Side-chain swaps in a minibinder against a Rhizobium DUF3592 protein

A tryptophan on a short helix is the most distinctive residue of this site on the target, a DUF3592 domain-containing protein from Rhizobium. The binder is a 74-residue minibinder. All structures and effects on binding described here are computed predictions, not laboratory measurements.

Target sequence: MVLGYEFLPSPEWVAGSKPYAIALGAVGAGLAYYGVRRLLNLPPTTKRHQIINDLLAGPGFFLSRQKRQKISLALLPLAGFAAAYVSVSQLLPMSITLAIGKQAERTYQVDRVVQDKACKYAVYLRDMPFGRDPLCGLPEWFRISLKPGDSLVIEGTGSAAGIFIDTVRVVGNGARSHTEVR

Starting binder: PLEVPPAGDRAARRRFYEALNRRLAAAARRLGGVTVPVNPPRPSEYDYPNWRDPAGRPFDELSDDELRAVVAAA

Predicted complex (target, then binder):
């Protein structure tokens, strides 16, 4: 949507919520599949049956209608799972932080810095939800300077559940003391 | 030392910016404690160093004098 800020759930939230996110994901997948199956079992003359068949076919012109329906039905549990998983692992902590967040700092560790189609030197953090987008909103020279295992101190509006990023700095390269630029 | 290429040679300017980014990354790692702002998601692919202005500007908006100042600071 039009929210122009980055949010990071805390590693503690991600770890603690993981079994609930997976369980709710399984429930979401099951409810999505079961709900569509009940609508498909309605008599073909009902409006609800016709609507669900049209929705499963979706827009398309390079596959037959029957193939589009089969693919949509096969992918539906995955979409239901993903929606529930993201809601628990990302949206809920974001909502909590919007409600009670205050200026804070949180430390995250760099997992890897790799080439990505989204950006050169995509920065992935440790202990993030599966499928979390990398940090690409940092200057390229800063991303180049990062290595796996580096600690990033992130300042912004935060809570125990996570933090909205305002600024980022590296910890460890100058942990003993600052040195003059040469 | 990096030499500022002439205006209009886009390939030379790109190589210059890539070299400058690597030099600034090395300086930032030696210095430590460097703080940067987070730009909006998916900022321009033309990131450039801006140690004094966290909002940043694309390299192609800098004058030759500003580029020399950035190189000298690196």
């Amino acid at each position: 949507m039009v929210l122009g800020y980055e949010f990071l759930p805390s590693p503690e939230w991600v770890a603690g919520s993981k079994p609930y996110a997976i369980a709710l994901g399984a429930v979401g997948a099951g409810l999505a599949y079961y709900g569509v199956r009940r609508l498909l079992n309605l008599p073909p003359t009902t409006k609800r049956h016709q609507i669900i068949n049209d929705l499963l076919a979706g827009p398309g012109f390079f596959l037959s209608r029957q193939k589009r329906q089969k693919i949509s039905l096969a992918l539906l549990p995955l979409a239901g799972f993903a929606a529930a998983y993201v809601s628990v692992s990302q949206l809920l902590p974001m909502s909590i932080t919007l409600a009670i967040g205050k200026q804070a700092e949180r430390t995250y560790q760099v997992d890897r810095v790799v080439q990505d189609k989204a950006c050169k030197y995509a920065v992935y953090l440790r202990d993030m939800p599966f499928g979390r987008d990398p940090l690409c909103g940092l200057p390229e020279w800063f991303r180049i300077s990062l290595k796996p295992g580096d600690s990033l101190v992130i300042e912004g509006t935060g809570s125990a559940a996570g933090i909205f990023i305002d600024t980022v700095r590296v910890v460890g390269n100058g942990a003993r003391s600052h040195t003059e630029v040469r | 030392p990096l030499e500022v290429p002439p205006a209009g040679d886009r390939a030379a300017r790109r190589r210059f910016y890539e070299a400058l980014n690597r030099r600034l990354a090395a300086a930032a790692r030696r210095l430590g404690g460097v703080t940067v702002p987070v730009n909006p998601p998916r900022p321009s692919e033309y990131d450039y160093p801006n140690w004094r202005d966290p909002a940043g500007r694309p390299f192609d908006e800098l004058s030759d004098d500003e580029l020399r100042a950035v190189v000298a600071a690196a």

At the start, N21, L24, A25 and A28 on the binder's first helix, with V34 and V36 on its strand, surround that tryptophan, target W141. The backbones of binder V36, V38 and N39 hydrogen-bond to target V168, D166 and G137, respectively. Each trial modifies the best design so far, called the incumbent.

In trial 1, P43G and Y48L are predicted to be neutral for binding. Binder loop residue P43 only grazes target C136 and G137, and G43, Y48 and L48 have no lasting contacts. Elsewhere, binder R29 leaves target N173 and binder D47 loses its salt bridge to target R143, at little apparent cost. The starting design stays.

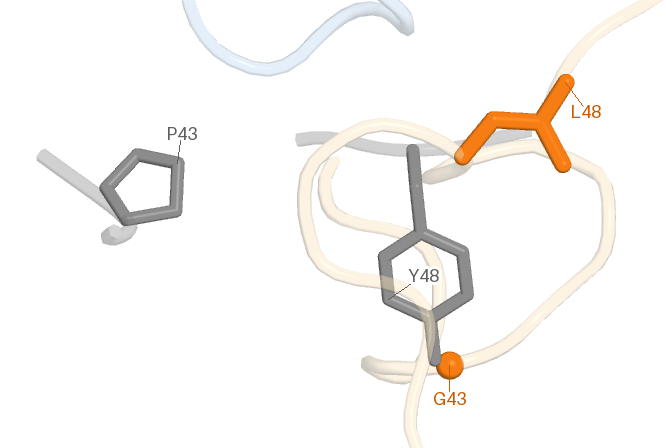
P43G and Y48L, with the old binder laid onto the new pose: old side chains are gray, new ones orange, and target residues, blue in close-ups, are too distant to appear. Throughout, dashed lines are the polar contacts of just the one model drawn; the text goes by what most predictions agree on, which may be fewer bonds.

In trial 2, the R29K and P49D variant is expected to bind more weakly than the incumbent and is dropped. No reliable pose emerges. Binder R29 forms a salt bridge with target D150 and hydrogen-bonds to the S145 backbone, while P49 has no regular partner. Lysine may be unable to span both, though the new aspartate could also contribute.

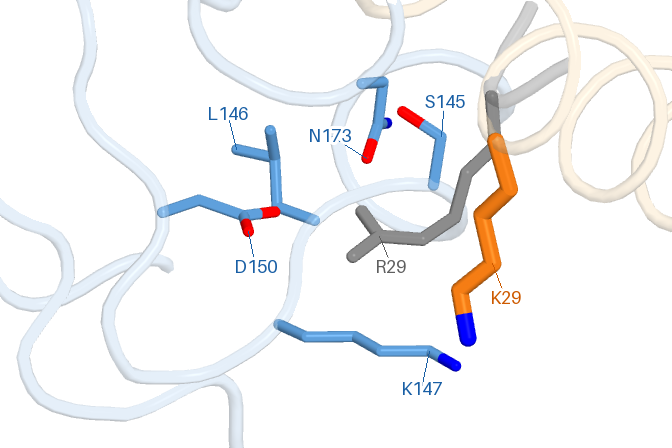
R29K, laid onto the earlier pose, with target S145, L146, K147, D150 and N173.

When V38Y and E45S are introduced in trial 3, predicted binding improves. In the binder loop, Y38 keeps valine's contacts with target L138, I165 and D166, adds packing against E6, L135 and G137, and hydrogen-bonds to E6 and the G137 backbone. Binder V34 and P40 gain contacts, while T35 and D47 lose theirs. Position 45 stays off the interface, so the larger, hydroxyl-bearing ring is the likelier cause. Both swaps are carried forward.

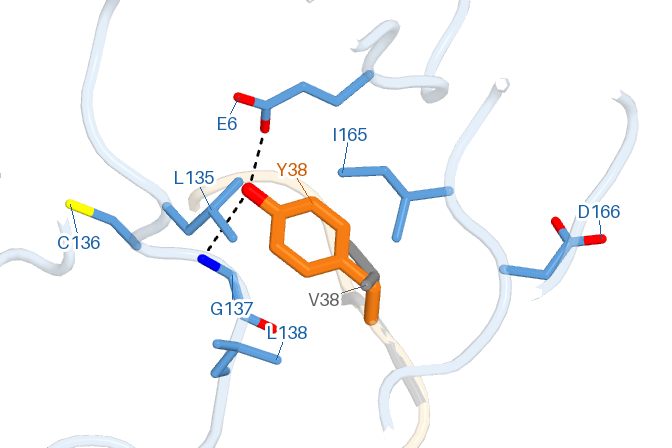
V38Y with target E6, L135, G137, L138, I165 and D166.

Trial 4 places A25I and W51Y on the binder; predicted affinity falls far below the incumbent's. Binder A25 nestles against target W141, I144 and S145, and W51 also rests on W141. The variant cannot be placed with confidence, perhaps because branched isoleucine needs more room than alanine's methyl group.

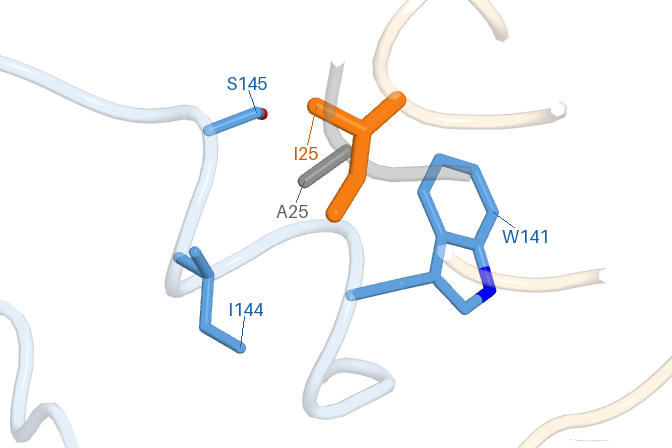
A25I with target W141, I144 and S145.

Applied in trial 5, L24E and A25L are predicted to be highly detrimental to binding. Both original helix residues lie against target W141, and the variant has no dependable pose. A charge beside the indole ring and added bulk at position 25 are both plausible causes.

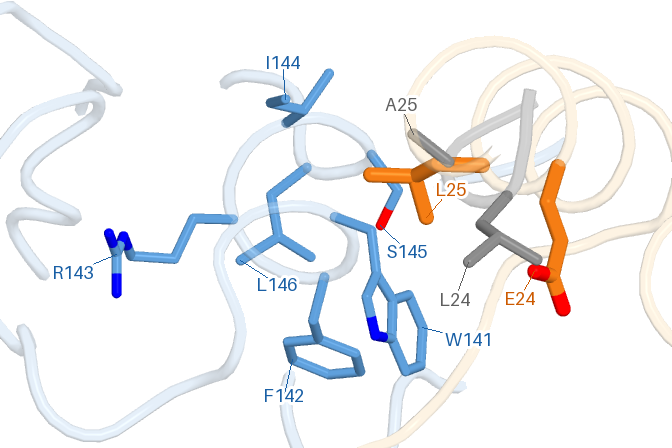
L24E and A25L, laid onto the earlier pose, with target W141 through L146.

The A28L and Y38V variant of trial 6 is expected to bind far more weakly than the incumbent. Its placement is uncertain. It enlarges a small binder residue facing target W141 and removes the ring that reaches target E6 and L135, and these effects cannot be separated.

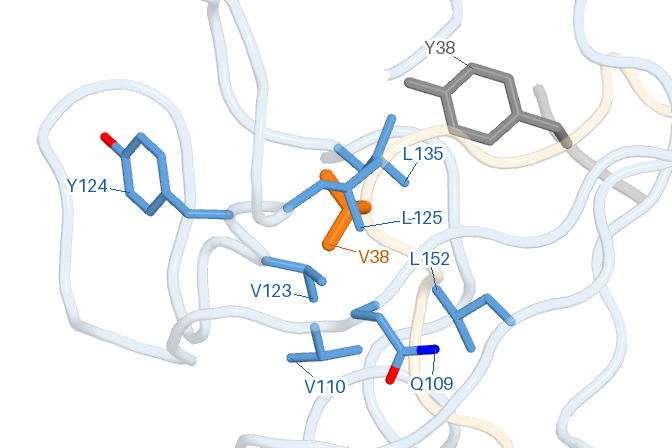
Y38V, laid onto the earlier pose, with target residues including V123, Y124, L125 and L135.

When R22Y and P49N enter in trial 7, modelled binding is strengthened. Binder R22 has no persistent partner, whereas Y22 hydrogen-bonds to target Y121 and leans on I144, plausibly giving the helix another anchor. Binder P49 only brushes target P139 and W141, and N49 holds no contact. The pose shifts, and both swaps join the incumbent.

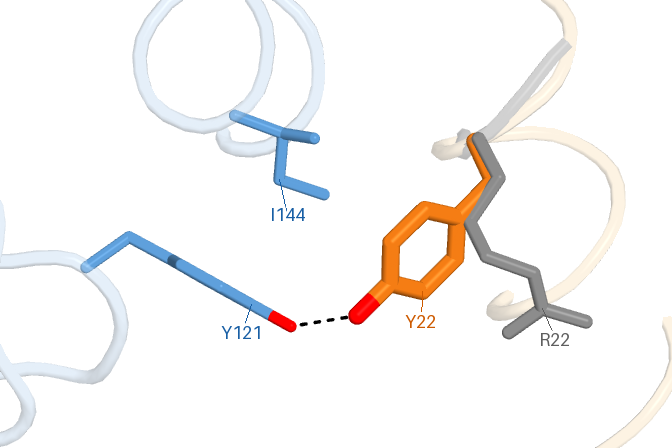
R22Y with target Y121 and I144.

Trial 8 makes N21W and Y22E; computed affinity drops steeply. Binder N21 fits against target E140 and W141, where tryptophan may be too large, and glutamate is a poor substitute for a ring lying on target I144. No credible pose is available to distinguish these explanations.

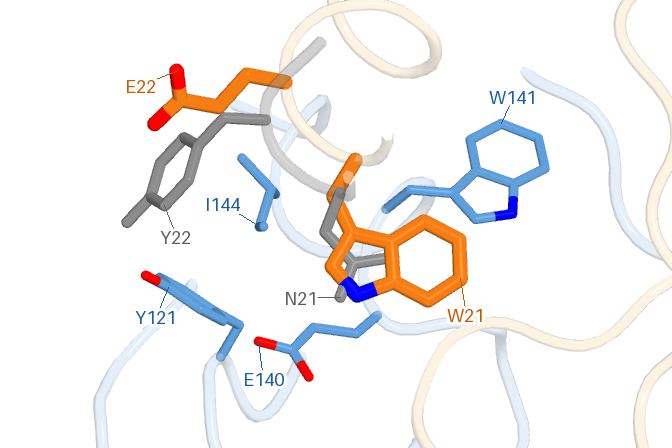
N21W and Y22E with target Y121, E140, W141 and I144.

In trial 9, Y22M and V36I are predicted to harm binding severely. The complex is left undefined. Methionine lacks the hydroxyl that binder Y22 can offer target Y121. Binder V36 sits among target P139, W141 and F142, where even one extra carbon might disturb its backbone pairing with V168.

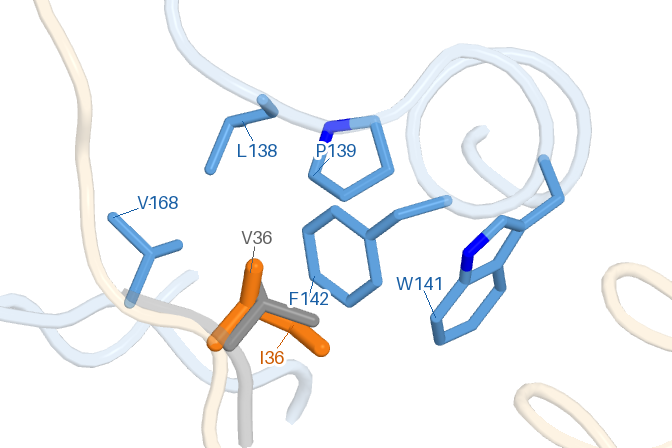
V36I with target L138, P139, W141, F142 and V168.

The A25M and D47L variant of trial 10 is expected to show much weaker binding. It finds no convincing pose. Methionine may crowd the target helix around W141. In the incumbent, binder D47 again pairs with target R143, albeit near the like-charged E140, and leucine cannot keep that salt bridge.

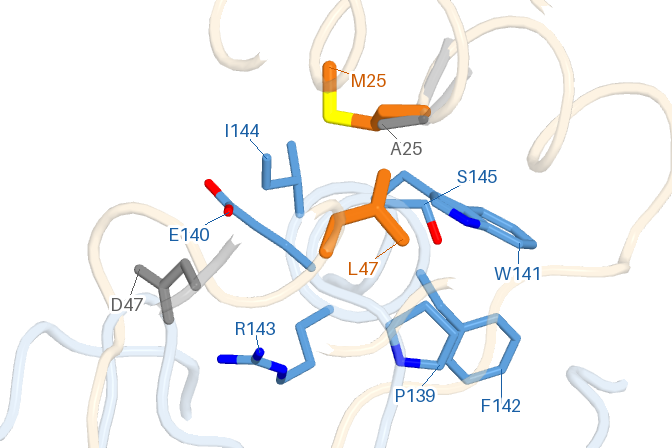
A25M and D47L, laid onto the earlier pose, with target P139 through S145.

When Y22R and Y38V are introduced in trial 11, predicted binding is greatly weakened. In a shifted pose, binder R22 merely skims target Y121, and V38 keeps only the packing against target I165 and the backbone bond to D166. Binder N39 also loses its bond to target G137. Since S45 and N49 remain, the loss shows the joint value of the two tyrosines.

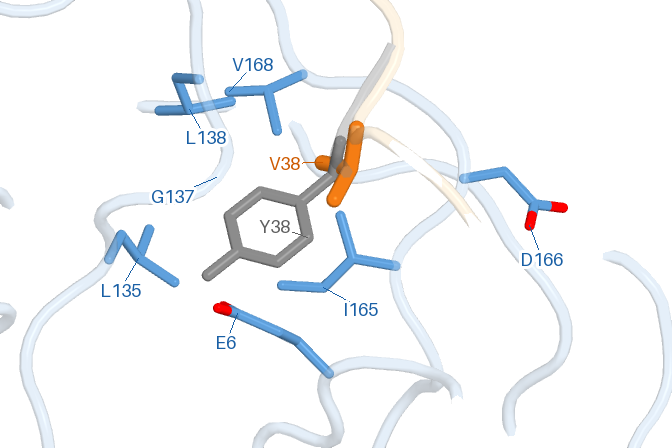
Y38V with target E6, L135, G137, L138, I165, D166 and V168.

Trial 12 combines A25L and P41S; modelled affinity is far lower than the incumbent's. The binder has no trustworthy placement. Leucine again puts bulk against target W141, I144 and S145, while serine replaces a binder proline that touches target C136 and may stiffen its own loop.

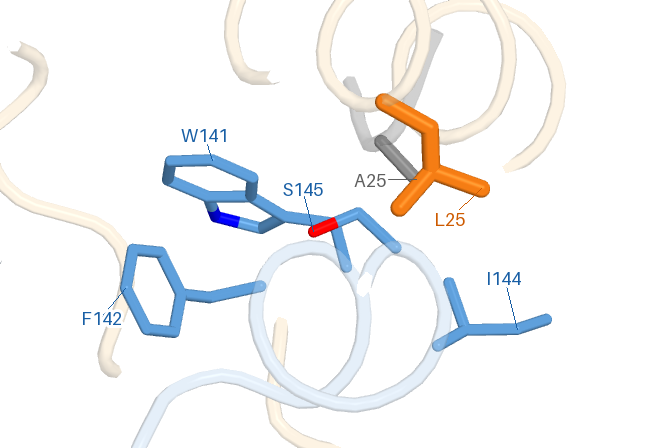
A25L with target W141, F142, I144 and S145.

Applied in trial 13, E18H and A25K are predicted to be very damaging to binding. The swaps remove the acid that pairs binder position 18 with target K120 and put a long, charged chain in alanine's place against target W141. The pose is unresolved, but crowding would fit every replacement of A25 so far.

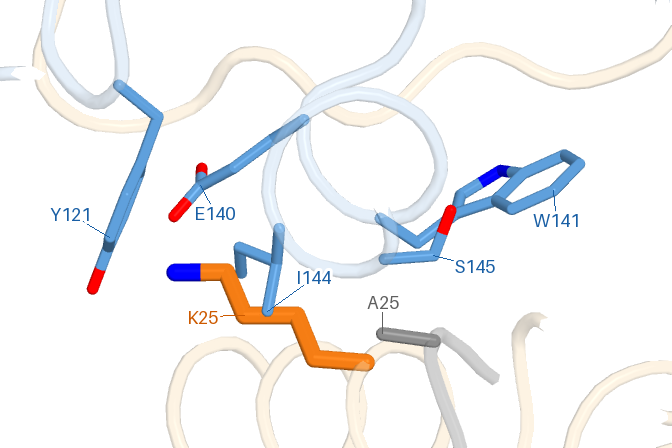
A25K, laid onto the earlier pose, with target Y121, E140, W141, I144 and S145.

In trial 14, the L24E and N39L variant is expected to bind far less well. No clear arrangement is found. Glutamate probably covers target W141 poorly compared with nonpolar L24. Binder N39 bonds to target G137 through its backbone, so leucine might act indirectly, by altering the loop's shape.

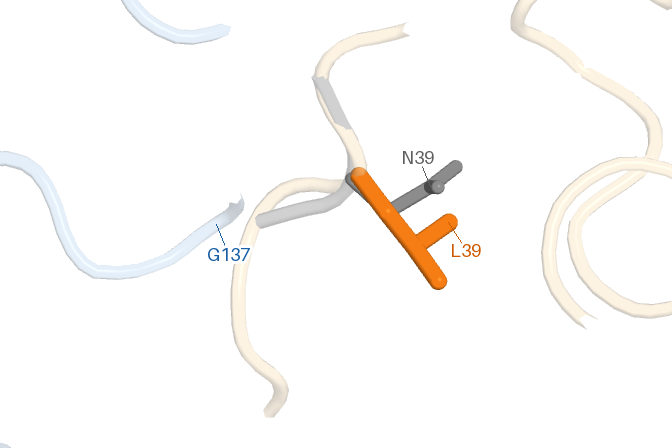
N39L with target G137.

When A28L and P41S are made in trial 15, computed binding weakens sharply. Binder A28 and P41 rest on target W141 and C136, respectively, and the variant's position is indeterminate. Leucine may hold the helix away from the tryptophan, although neither swap is tested alone.

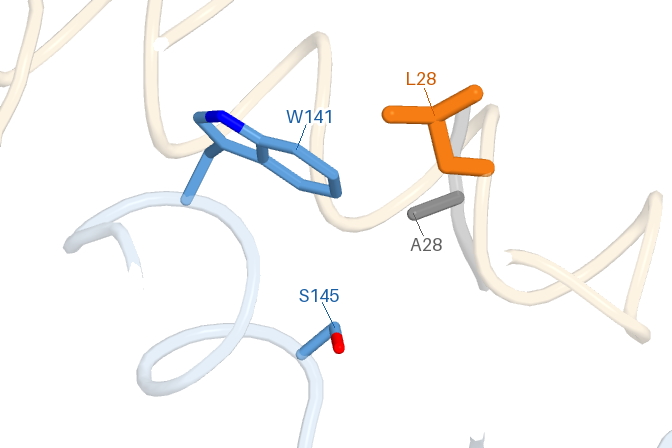
A28L with target W141 and S145.

Trial 16 introduces E18L and Y22R; predicted affinity decreases greatly. The binder gives up both its salt bridge to target K120 and the ring that engages target Y121 and I144, and no reliable pose results. The added positive charge may also be unwelcome near K120.

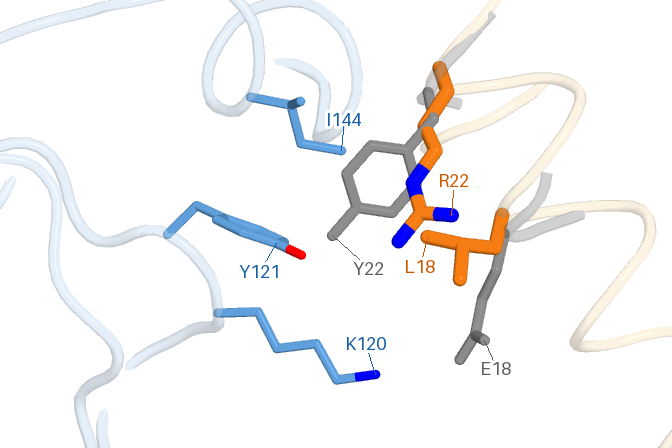
E18L and Y22R with target K120, Y121 and I144.

In trial 17, N21Q and R30S are predicted to be detrimental to binding. Binder Q21 retains the packing against target E140 and W141 and adds a hydrogen bond to the W141 backbone, while position 30 stays out of contact. Binder V34 slips off target F142, but the contacts do not clearly explain the decline. The incumbent is still that of trial 7.

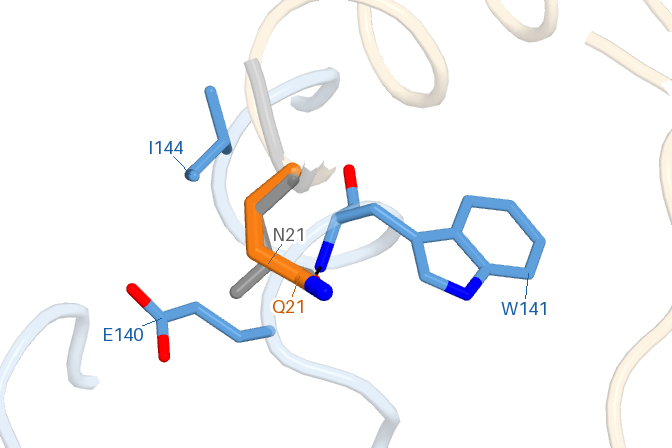
N21Q with target E140, W141 and I144.

The L31A and G33D variant of trial 18 is expected to bind far more strongly than the incumbent, and replaces it. Neither L31 nor A31 engages the target, and binder D33, like glycine, only grazes target R169 and V170, now also G172. The benefit therefore appears indirect. As the pose shifts, binder G32 pairs with the target G172 backbone, and binder R52 and P54 reach target W141 through a backbone hydrogen bond and packing, respectively. The salt bridge from binder E18 to target K120 is lost.

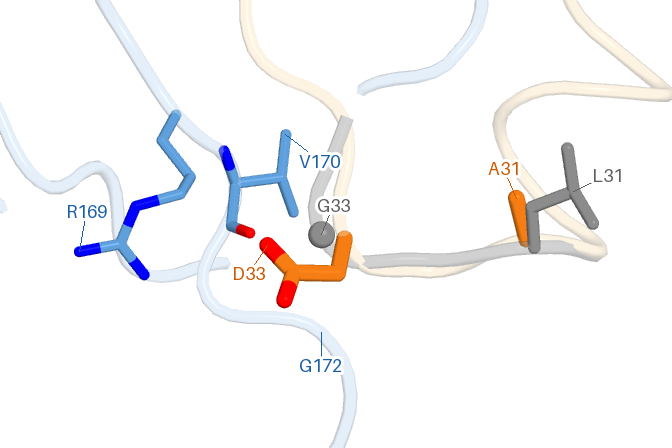
L31A and G33D with target R169, V170 and G172.

The best design overall is that of trial 18, carrying R22Y, L31A, G33D, V38Y, E45S and P49N. It is predicted to bind far better than the start, with a confidently modelled interface.

Final binder: PLEVPPAGDRAARRRFYEALNYRLAAAARRAGDVTVPYNPPRPSSYDYNNWRDPAGRPFDELSDDELRAVVAAA

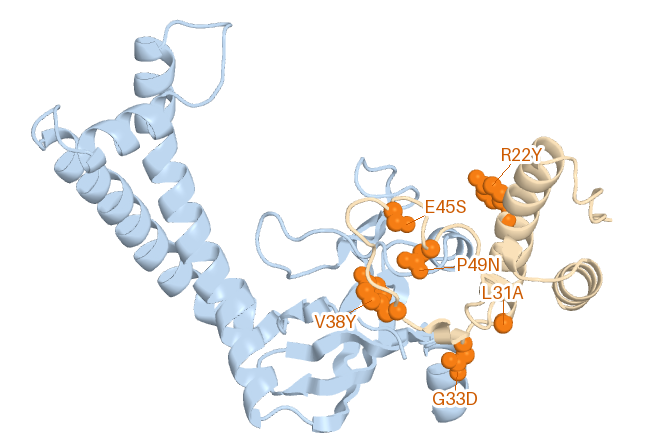
The final complex, with the target pale blue, the binder pale orange and side chains that differ from the start as orange spheres.

The predictions favor a close, largely nonpolar enclosure of target W141, formed by binder N21, L24, V34 and V36 and by small alanines at 25 and 28. They favor tyrosine at binder position 22, against target Y121 and I144, and at 38, reaching target E6 and the loop around G137. Binder R29 supplies a salt bridge to target D150. Backbone hydrogen bonds run from binder positions 32, 34, 36 and 38 to target G172, V170, V168 and D166, and binder Y46, N49, N50, R52 and P54 extend the interface. The salt bridges of binder E18 and D47 appear dispensable, since each is lost in a step that improves predicted binding.

The clearest thing to avoid is bulk at binder position 25, where isoleucine, leucine, methionine and lysine all accompany large predicted losses. The predictions also disfavor leucine at 28, glutamate at 24, removal of the two tyrosines and, more tentatively, larger residues at 21 or 36. All swaps come in pairs, so each preference at a single position remains an inference.